Designing an antibody Fv against a Thiomicrospira STAS domain-containing protein

Target sequence: MSISSHVENKTLHLQVIGALTVDIFKEFESAYVQKQLDHIIIDLLQCKHIDSGGLGMLLQMRDRMGQDASNITIKNMSQEIQKTFEVVRFKQLFNMA

Starting Fv, with each chain numbered sequentially: VH: DVQLQESGPSLVKPSQTLSLTCSVTGDSISSGFWSWIRKFPGNRLEYMGFVYSTGVTLYNPSLKSRISITRDTSKNQYYLDLNSVTTEDTATYYCANDQNFYWGQGTLVTVSA VL: DIVLTQSPATLSVTPGNSVSLSCRASQSVDSLLHWYQQKSHESPRLLIKYATELQSGIPSRFSGSGSGTDFTLSINSVETEDFGMYFCQQTDASPDTFGGGTKLEIK

Modelled complex:
């Protein structure tokens, strides 16, 4: 299982398990598309890897959620993923917790 | 080696649109973050905004709806359009790569009647 | 916007002496602070990235320290080629902002 998700009070809680890459694109997209959501929380505690396809999937989610950093929170990043996000300016595009 | 080169007019009249091109060699703009930064008389630097290789942009709120940054990956170029300029927009304009901290040579643009 | 305050505004030094330049942020920028040198009629040159990482090709007499709100660029044994303007930049929050600069000049 690469995605675990549930919605509570118009907030999607989405956990990525393993790798955030294009391999999980449909599962990732299905978690939030066509839902009335105020906020998305992405938990990367069990995420070991992210690649350029995964970064693109996060950018697409942001575009669909209304291009505001406060709409999507990303938490529990490993040090490696945290550094990646700093280099690609994701701290300016997403709420990092 | 990566090189960024600004090109465009050196003189623009008030109320017109300032349009600049950044030509990139030695790397592809199909990845990374590509930005415009300007330096005013008196050495004050202002970050204007960036475009990500996918077309996603983030602009300095001080420029509001006046700014547009676009790209053409087939030409390996990205562009600055700044609308409705005034003499306060007189500055040296730099293009830059944010991930590797490369800067272009800079081009002075004077806004004058 | 995050304000970066650089001090001193001008620093006069005899070559061979060591100096420290300060950059203070109005709120934490973690370690997302970078130092540049800019000489007359040149584009900025990156010296230090991410507060402490010396850029490839920069002499080891340059070093950076600090995190959060207080940052220091140190130059051990200033050389004549080091004269010019020095700027800090934060990339933690949009928009990026720059400090007002410190001018390093010969005494």
């Amino acid at each position: 299982m690469s995605i675990s998700s549930h919605v509570e009070n118009k907030t999607l809680h989405l956990q990525v398990i393993g790798a955030l890459t294009v391999d999980i694109f449909k599962e990732f997209e299905s978690a939030y598309v066509q839902k009335q959501l105020d906020h998305i929380i992405i938990d990367l505690l069990q995420c070991k890897h992210i690649d350029s396809g995964g970064l693109g999937m996060l950018l697409q989610m942001r575009d669909r959620m209304g291009q505001d950093a406060s709409n999507i929170t990303i938490k529990n990043m490993s040090q490696e993923i945290q550094k990646t996000f700093e280099v690609v300016r994701f701290k300016q595009l997403f709420n990092m917790a | 080696d990566v090189q960024l080169q600004e090109s465009g007019p050196s003189l623009v009249k008030p109320s017109q649109t300032l349009s600049l091109t950044c030509s990139v060699t030695g790397d592809s703009i199909s990845s990374g973050f590509w930005s415009w930064i300007r330096k005013f008389p008196g050495n004050r630097l202002e970050y204007m905004g960036f475009v990500y290789s996918t077309g996603v942009t983030l602009y300095n709120p001080s420029l509001k709806s006046r700014i547009s940054i676009t790209r053409d990956t087939s030409k390996n170029q990205y562009y600055l359009d700044l609308n409705s300029v005034t003499t306060e927009d007189t500055a040296t304009y730099y293009c830059a790569n944010d991930q590797n901290f490369y800067w272009g040579q800079g081009t002075l643009v004077t806004v004058s009647a | 916007d995050i304000v970066l305050t650089q001090s001193p505004a001008t620093l006069s030094v005899t070559p061979g002496n060591s100096v420290s330049l300060s950059c203070r942020a109005s709120q934490s920028v973690d370690s997302l602070l970078h130092w540049y040198q800019q000489k007359s009629h040149e584009s900025p040159r990156l010296l230090i990235k991410y507060a402490t990482e010396l850029q490839s090709g920069i002499p080891s007499r340059f070093s950076g320290s600090g995190s959060g709100t207080d940052f220091t660029l140190s130059i051990n044994s200033v050389e004549t080629e080091d004269f010019g303007m020095y700027f800090c930049q934060q990339t933690d929050a949009s928009p990026d902002t720059f400090g007002g600069g410190t001018k390093l000049e010969i005494k």

Every structure and every effect on binding described here is a computer prediction, not a measurement.

Design 1 applies light-chain A93G/S94N to the starting Fv. Ala93 grazes the target's Gln92, and Ser94 packs against it. How does it compare with the start?

Prediction: It ranks far worse and cannot be placed reliably on the target. Glycine may loosen the CDR-L3 loop, or asparagine may crowd Gln92.

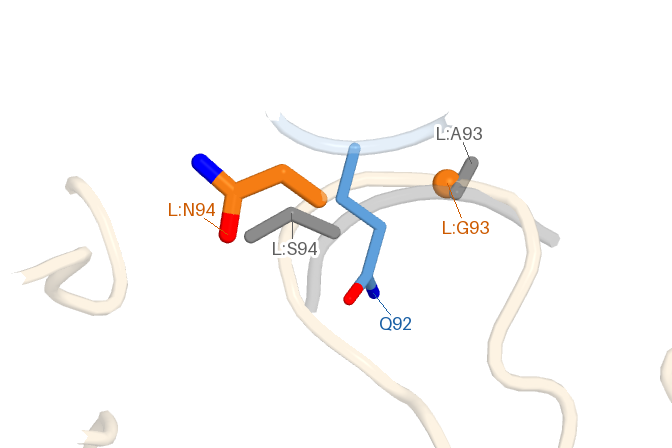
Light-chain A93G/S94N beside target Gln92, with old side chains in gray, new ones in orange and target residues in blue. Here and below, any dashes link polar atoms that lie close in one sampled model; the description keeps to bonds found in a majority of the models.

Design 2 makes heavy-chain Y52A/D98N. Tyr52 rests on the target's Leu59, while Asp98 packs against its Arg89 and forms a salt bridge with it. What happens?

Prediction: A much weaker binder is expected, with no dependable pose. An aromatic ring and a charge disappear together, so this design cannot show which matters.

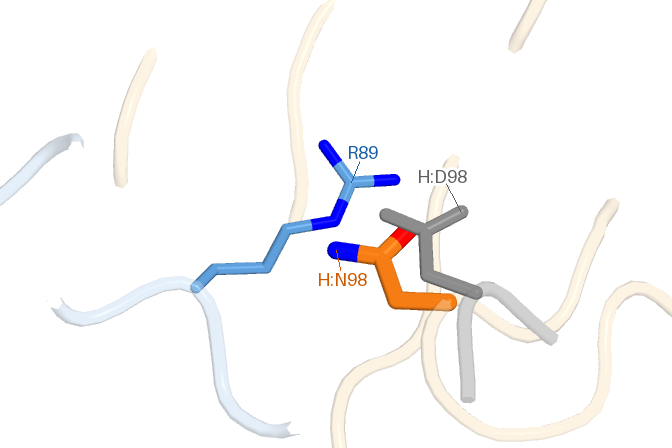
Heavy-chain D98N near target Arg89, overlaid on the earlier pose.

Design 3 carries heavy-chain L58D/Q99N. Leu58 lies against the target's Leu93, and Gln99 against its Val87. How does it rank?

Prediction: Far worse than the start, and its position on the target is uncertain. Both new side chains are short and polar, probably poor partners for these hydrophobic residues.

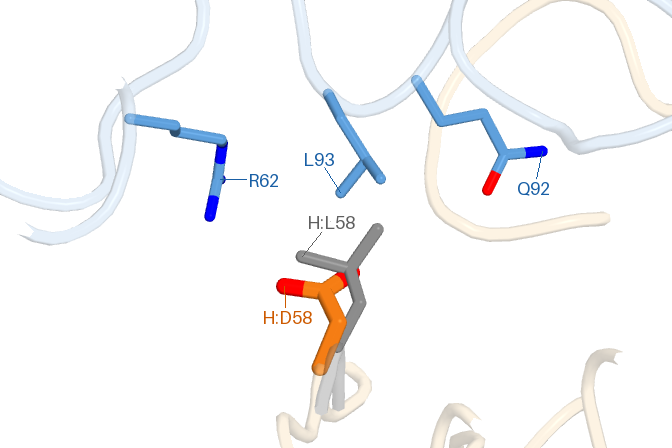
Heavy-chain L58D near target Arg62, Gln92 and Leu93, overlaid on the earlier pose.

Design 4 pairs heavy-chain L58S with light-chain L32S. The first leucine touches the target's Leu93, the second its Glu86 and Lys91. What does serine do here?

Prediction: The design ranks worse, and no trustworthy complex emerges. Serine likely offers too little surface to replace leucine's packing at one or both sites.

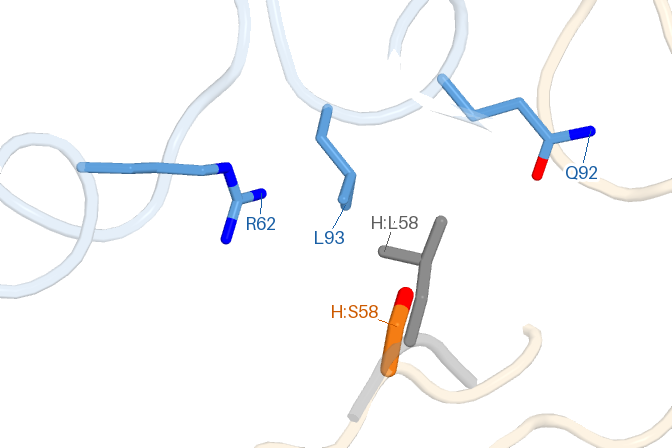
Heavy-chain L58S near target Arg62, Gln92 and Leu93, overlaid on the earlier pose.

Design 5 combines heavy-chain Q99N with light-chain L32D. Gln99 contacts the target's Val87, and Leu32 its Glu86 and Lys91. Stronger or weaker?

Prediction: It is expected to be a far weaker binder, and the model settles on no clear pose. Aspartate could pair with Lys91, but it may also repel Glu86, and both edits remove nonpolar surface.

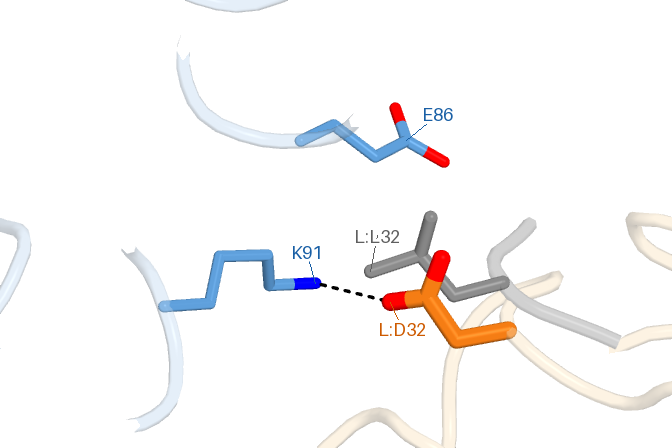
Light-chain L32D beside target Glu86 and Lys91.

Design 6 makes light-chain T91D/D92Q. Thr91 packs on the target's Arg89 and hydrogen-bonds through its backbone to the target's Gln92. Asp92 forms a salt bridge with the target's Lys91. What follows from moving the charge by one position?

Prediction: The design ranks much worse and docks unreliably. Glutamine cannot keep the salt bridge, and the new aspartate may fit poorly in threonine's place.

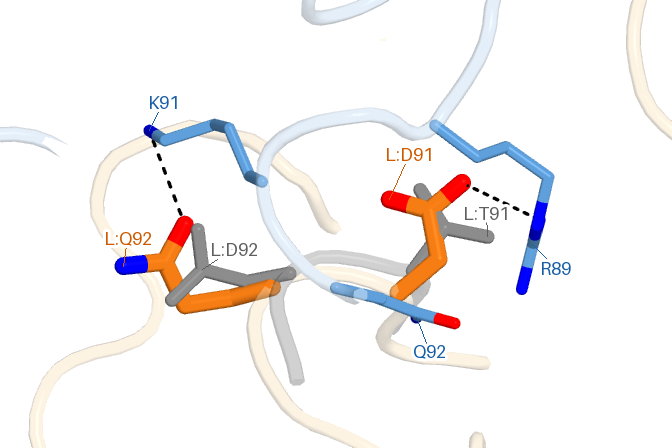
Light-chain T91D/D92Q with target Arg89, Lys91 and Gln92.

Design 7 introduces heavy-chain D98N/Q99V in CDR-H3, where Asp98 pairs with the target's Arg89 and Gln99 packs on its Val87. How does it fare?

Prediction: It is expected to be a stronger binder and becomes the running best, so both edits carry forward. Asn98 still packs on Arg89 without the salt bridge, and Val99 only brushes Val87. Heavy-chain Tyr52 gains packing on the target's Phe90 and Leu93, plus a hydrogen bond to the backbone of its Val88. The benefit may come from this closer seating, though neither edit can take sole credit. D98N is evidently tolerable here, which casts suspicion on Y52A in design 2.

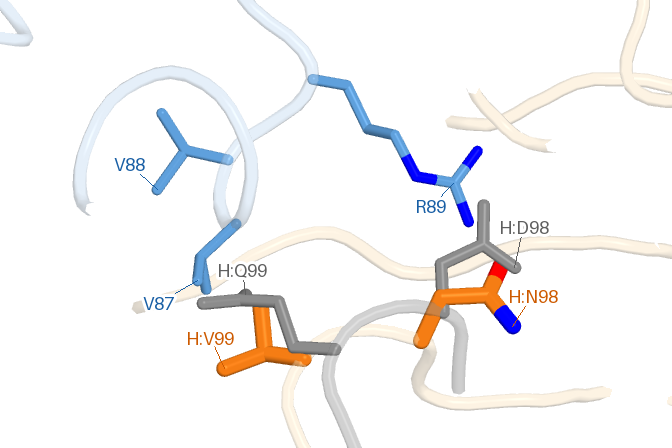
Heavy-chain D98N/Q99V with target Val87, Val88 and Arg89.

Design 8 adds heavy-chain T57G/N98D to the running best. Thr57 has no lasting target contact, and Asn98 packs on the target's Arg89. What is the result?

Prediction: It ranks far worse, with no well-defined pose. The returning aspartate may suit this background poorly, or glycine may make CDR-H2 too flexible.

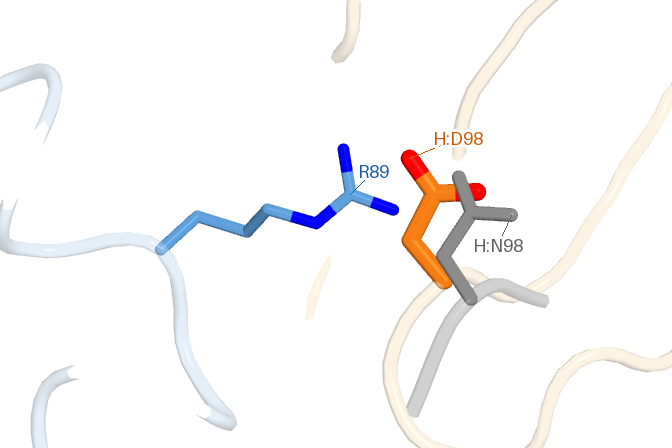
Heavy-chain N98D beside target Arg89.

Design 9 makes heavy-chain T57G/L58K. Thr57 is not steadily touching the target, and Leu58 now only skims the target's Arg62, Gln92 and Leu93. Better or worse?

Prediction: Much worse than the running best. Gly57 makes no steady contact either, while Lys58 packs on Leu93 but brings its positive charge near Arg62. Repulsion is possible, yet the T57G shared with design 8 suggests that threonine helps shape the loop.

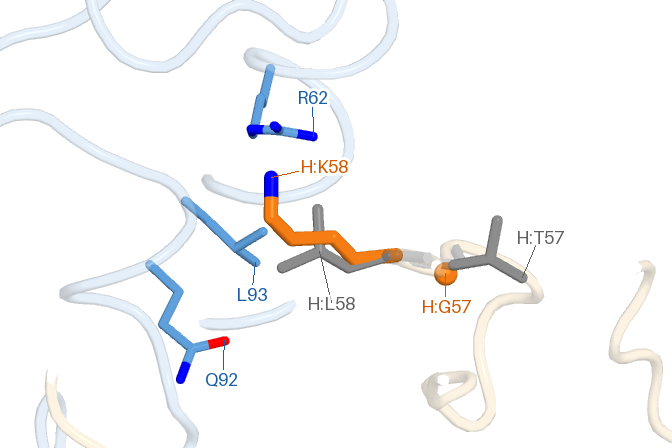
Heavy-chain T57G/L58K near target Arg62, Gln92 and Leu93.

Design 10 joins heavy-chain Y52T with light-chain T91I. Tyr52 touches the target's Leu59, Phe90 and Leu93 and bonds to the backbone of its Val88. Thr91 meets the target's Arg89 and Gln92. What should we expect?

Prediction: A far weaker binder is expected, and its placement is unresolved. Threonine probably cannot span the surface that the ring covers, and the bulkier isoleucine may add crowding.

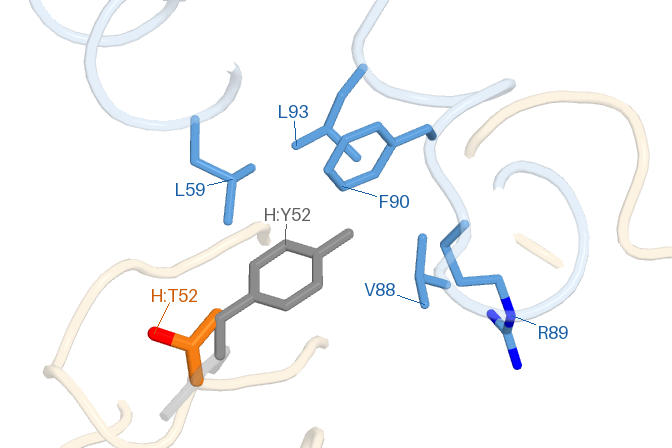
Heavy-chain Y52T near target Leu59, Val88, Arg89, Phe90 and Leu93, overlaid on the earlier pose.

Design 11 carries heavy-chain V56G/L58K. Val56 packs on the target's Leu59, and Leu58 lightly touches its Arg62, Gln92 and Leu93. Where does it rank?

Prediction: It ranks better, and both edits join the running best. Gly56 grazes the target's Asp63 and Gln67. Lys58 remains near Arg62, but packs on Leu93 and hydrogen-bonds to the backbone of Gln92. Nearby heavy-chain aromatics change partners: Phe33 trades the target's Arg89 for Leu59, Phe50 gains Leu93, and Tyr52 exchanges its Val88 bond and Phe90 contact for a hydrogen bond to Arg62. Removing valine may let the loop settle differently. Since design 9 also has Lys58, the placement of the glycine appears decisive.

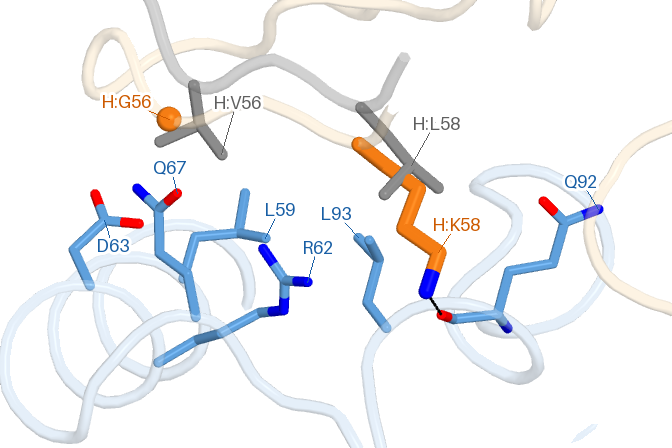
Heavy-chain V56G/L58K among target Leu59, Arg62, Asp63, Gln67, Gln92 and Leu93.

Design 12 combines heavy-chain G56D with light-chain S94N. Gly56 sits at the edge of the target's Asp63 and Gln67, and Ser94 packs on its Gln92. How does it compare?

Prediction: It ranks far below the running best and lacks a credible pose. The new aspartate may repel Asp63, while S94N, also present in design 1, may be a poor fit.

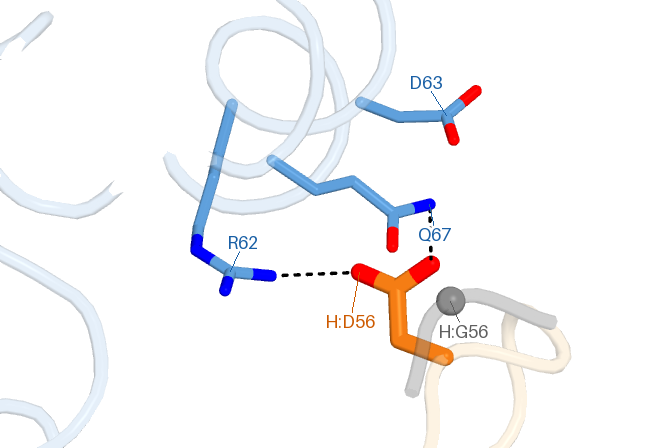
Heavy-chain G56D near target Arg62, Asp63 and Gln67.

Design 13 makes heavy-chain Y52T/T57G. Tyr52 now packs on the target's Leu59, Asp63 and Leu93 and hydrogen-bonds to its Arg62 and Asp63. The backbone of Thr57 also bonds to Arg62. What is the effect?

Prediction: This is expected to be a weaker binder. Thr52 keeps only the Leu59 contact. Gly57 retains the Arg62 bond and adds one to the target's Gln67, and heavy-chain Asn98 gains a hydrogen bond to the target's Arg89. These gains apparently do not offset losing the ring and perhaps loosening the loop.

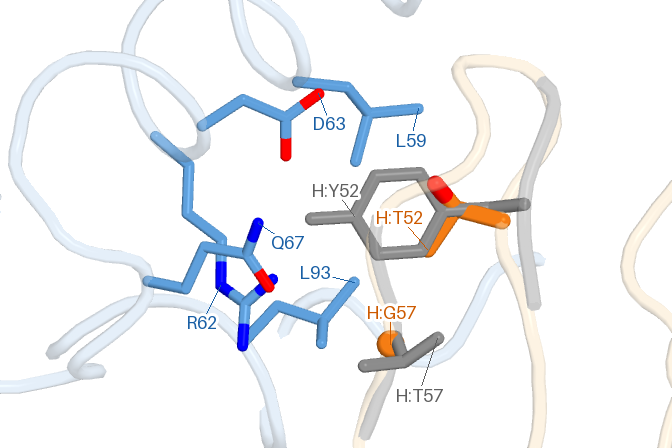
Heavy-chain Y52T/T57G with target Leu59, Arg62, Asp63, Gln67 and Leu93.

Design 14 pairs heavy-chain G56Q with light-chain S31K. Gly56 just reaches the target's Asp63 and Gln67, and Ser31 has no regular partner. What do longer side chains bring?

Prediction: The design ranks worse. Gln56 packs on the target's Leu59 and Asp63 and hydrogen-bonds to Asp63, while Lys31 finds no steady contact. However, heavy-chain Phe33, Phe50 and Tyr52 undo the partner changes seen in design 11. A side chain at position 56 probably obstructs that arrangement, although an effect of Lys31 cannot be excluded.

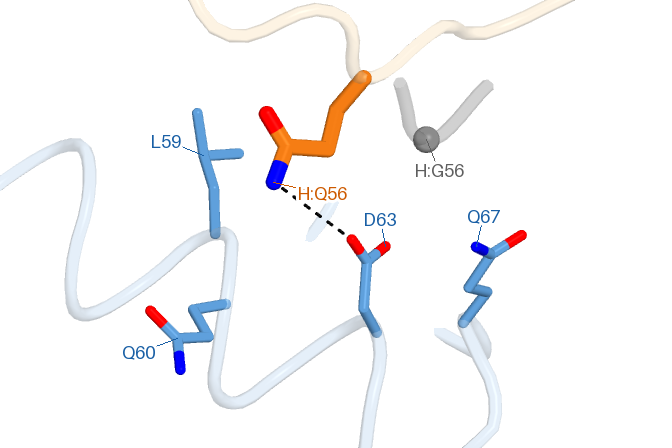
Heavy-chain G56Q beside target Leu59, Gln60, Asp63 and Gln67.

Design 15 combines heavy-chain F33K with light-chain S94G. Phe33 packs on the target's Leu59, Val88 and Phe90, and Ser94 on its Gln92. How does it do?

Prediction: It is expected to be a much weaker binder, with no convincing pose. Placing a charge against that hydrophobic patch is likely costly, and glycine also removes the side chain that meets Gln92.

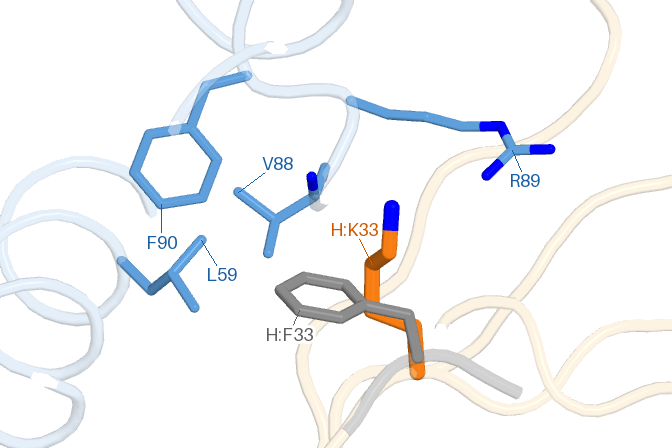
Heavy-chain F33K near target Leu59, Val88, Arg89 and Phe90, overlaid on the earlier pose.

The overall best is design 11, with heavy-chain V56G/L58K/D98N/Q99V and an unchanged light chain. It ranks far better than the start, and its interface is modelled with confidence.

Final Fv: VH: DVQLQESGPSLVKPSQTLSLTCSVTGDSISSGFWSWIRKFPGNRLEYMGFVYSTGGTKYNPSLKSRISITRDTSKNQYYLDLNSVTTEDTATYYCANNVNFYWGQGTLVTVSA VL: DIVLTQSPATLSVTPGNSVSLSCRASQSVDSLLHWYQQKSHESPRLLIKYATELQSGIPSRFSGSGSGTDFTLSINSVETEDFGMYFCQQTDASPDTFGGGTKLEIK

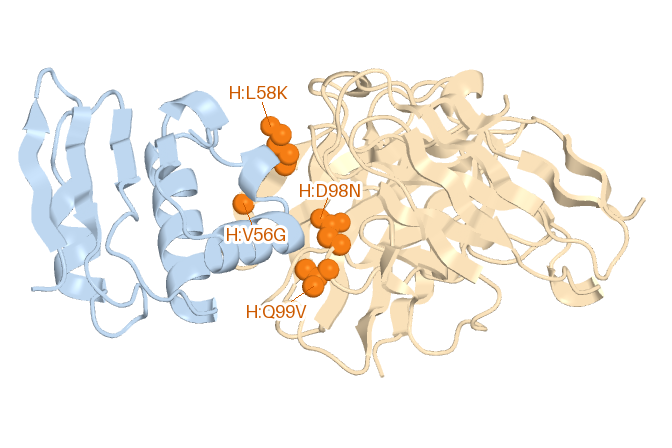
The final complex, with the target in pale blue, the binder in pale orange and side chains that differ from the start as orange spheres.

What does this target want from a binder? The predictions favor aromatic cover for its Leu59, Val88, Phe90 and Leu93, supplied by heavy-chain Phe33, Phe50 and Tyr52. Alongside them, they favor glycine at heavy-chain 56, threonine at 57 and a long side chain at 58, where lysine reaches the target's Leu93 and Gln92 backbone. Heavy-chain Asn98 and Val99 suit the target's Arg89 and Val87 as a pair.

On the light chain, the favored design keeps Asp30 and Asp92 opposite the target's Lys91, Asp96 opposite its Arg89, Leu32 against its Glu86, and the small polar Thr91 and Ser94 by its Gln92.

Edits were always paired, so single-position lessons remain inferences. Still, the predictions argue against replacing heavy-chain Phe33 or Tyr52 with the non-aromatic residues tried, putting glycine at heavy-chain 57, placing short polar residues at heavy-chain 58 or light-chain 32, and bringing acids near the target's Asp63 or Glu86.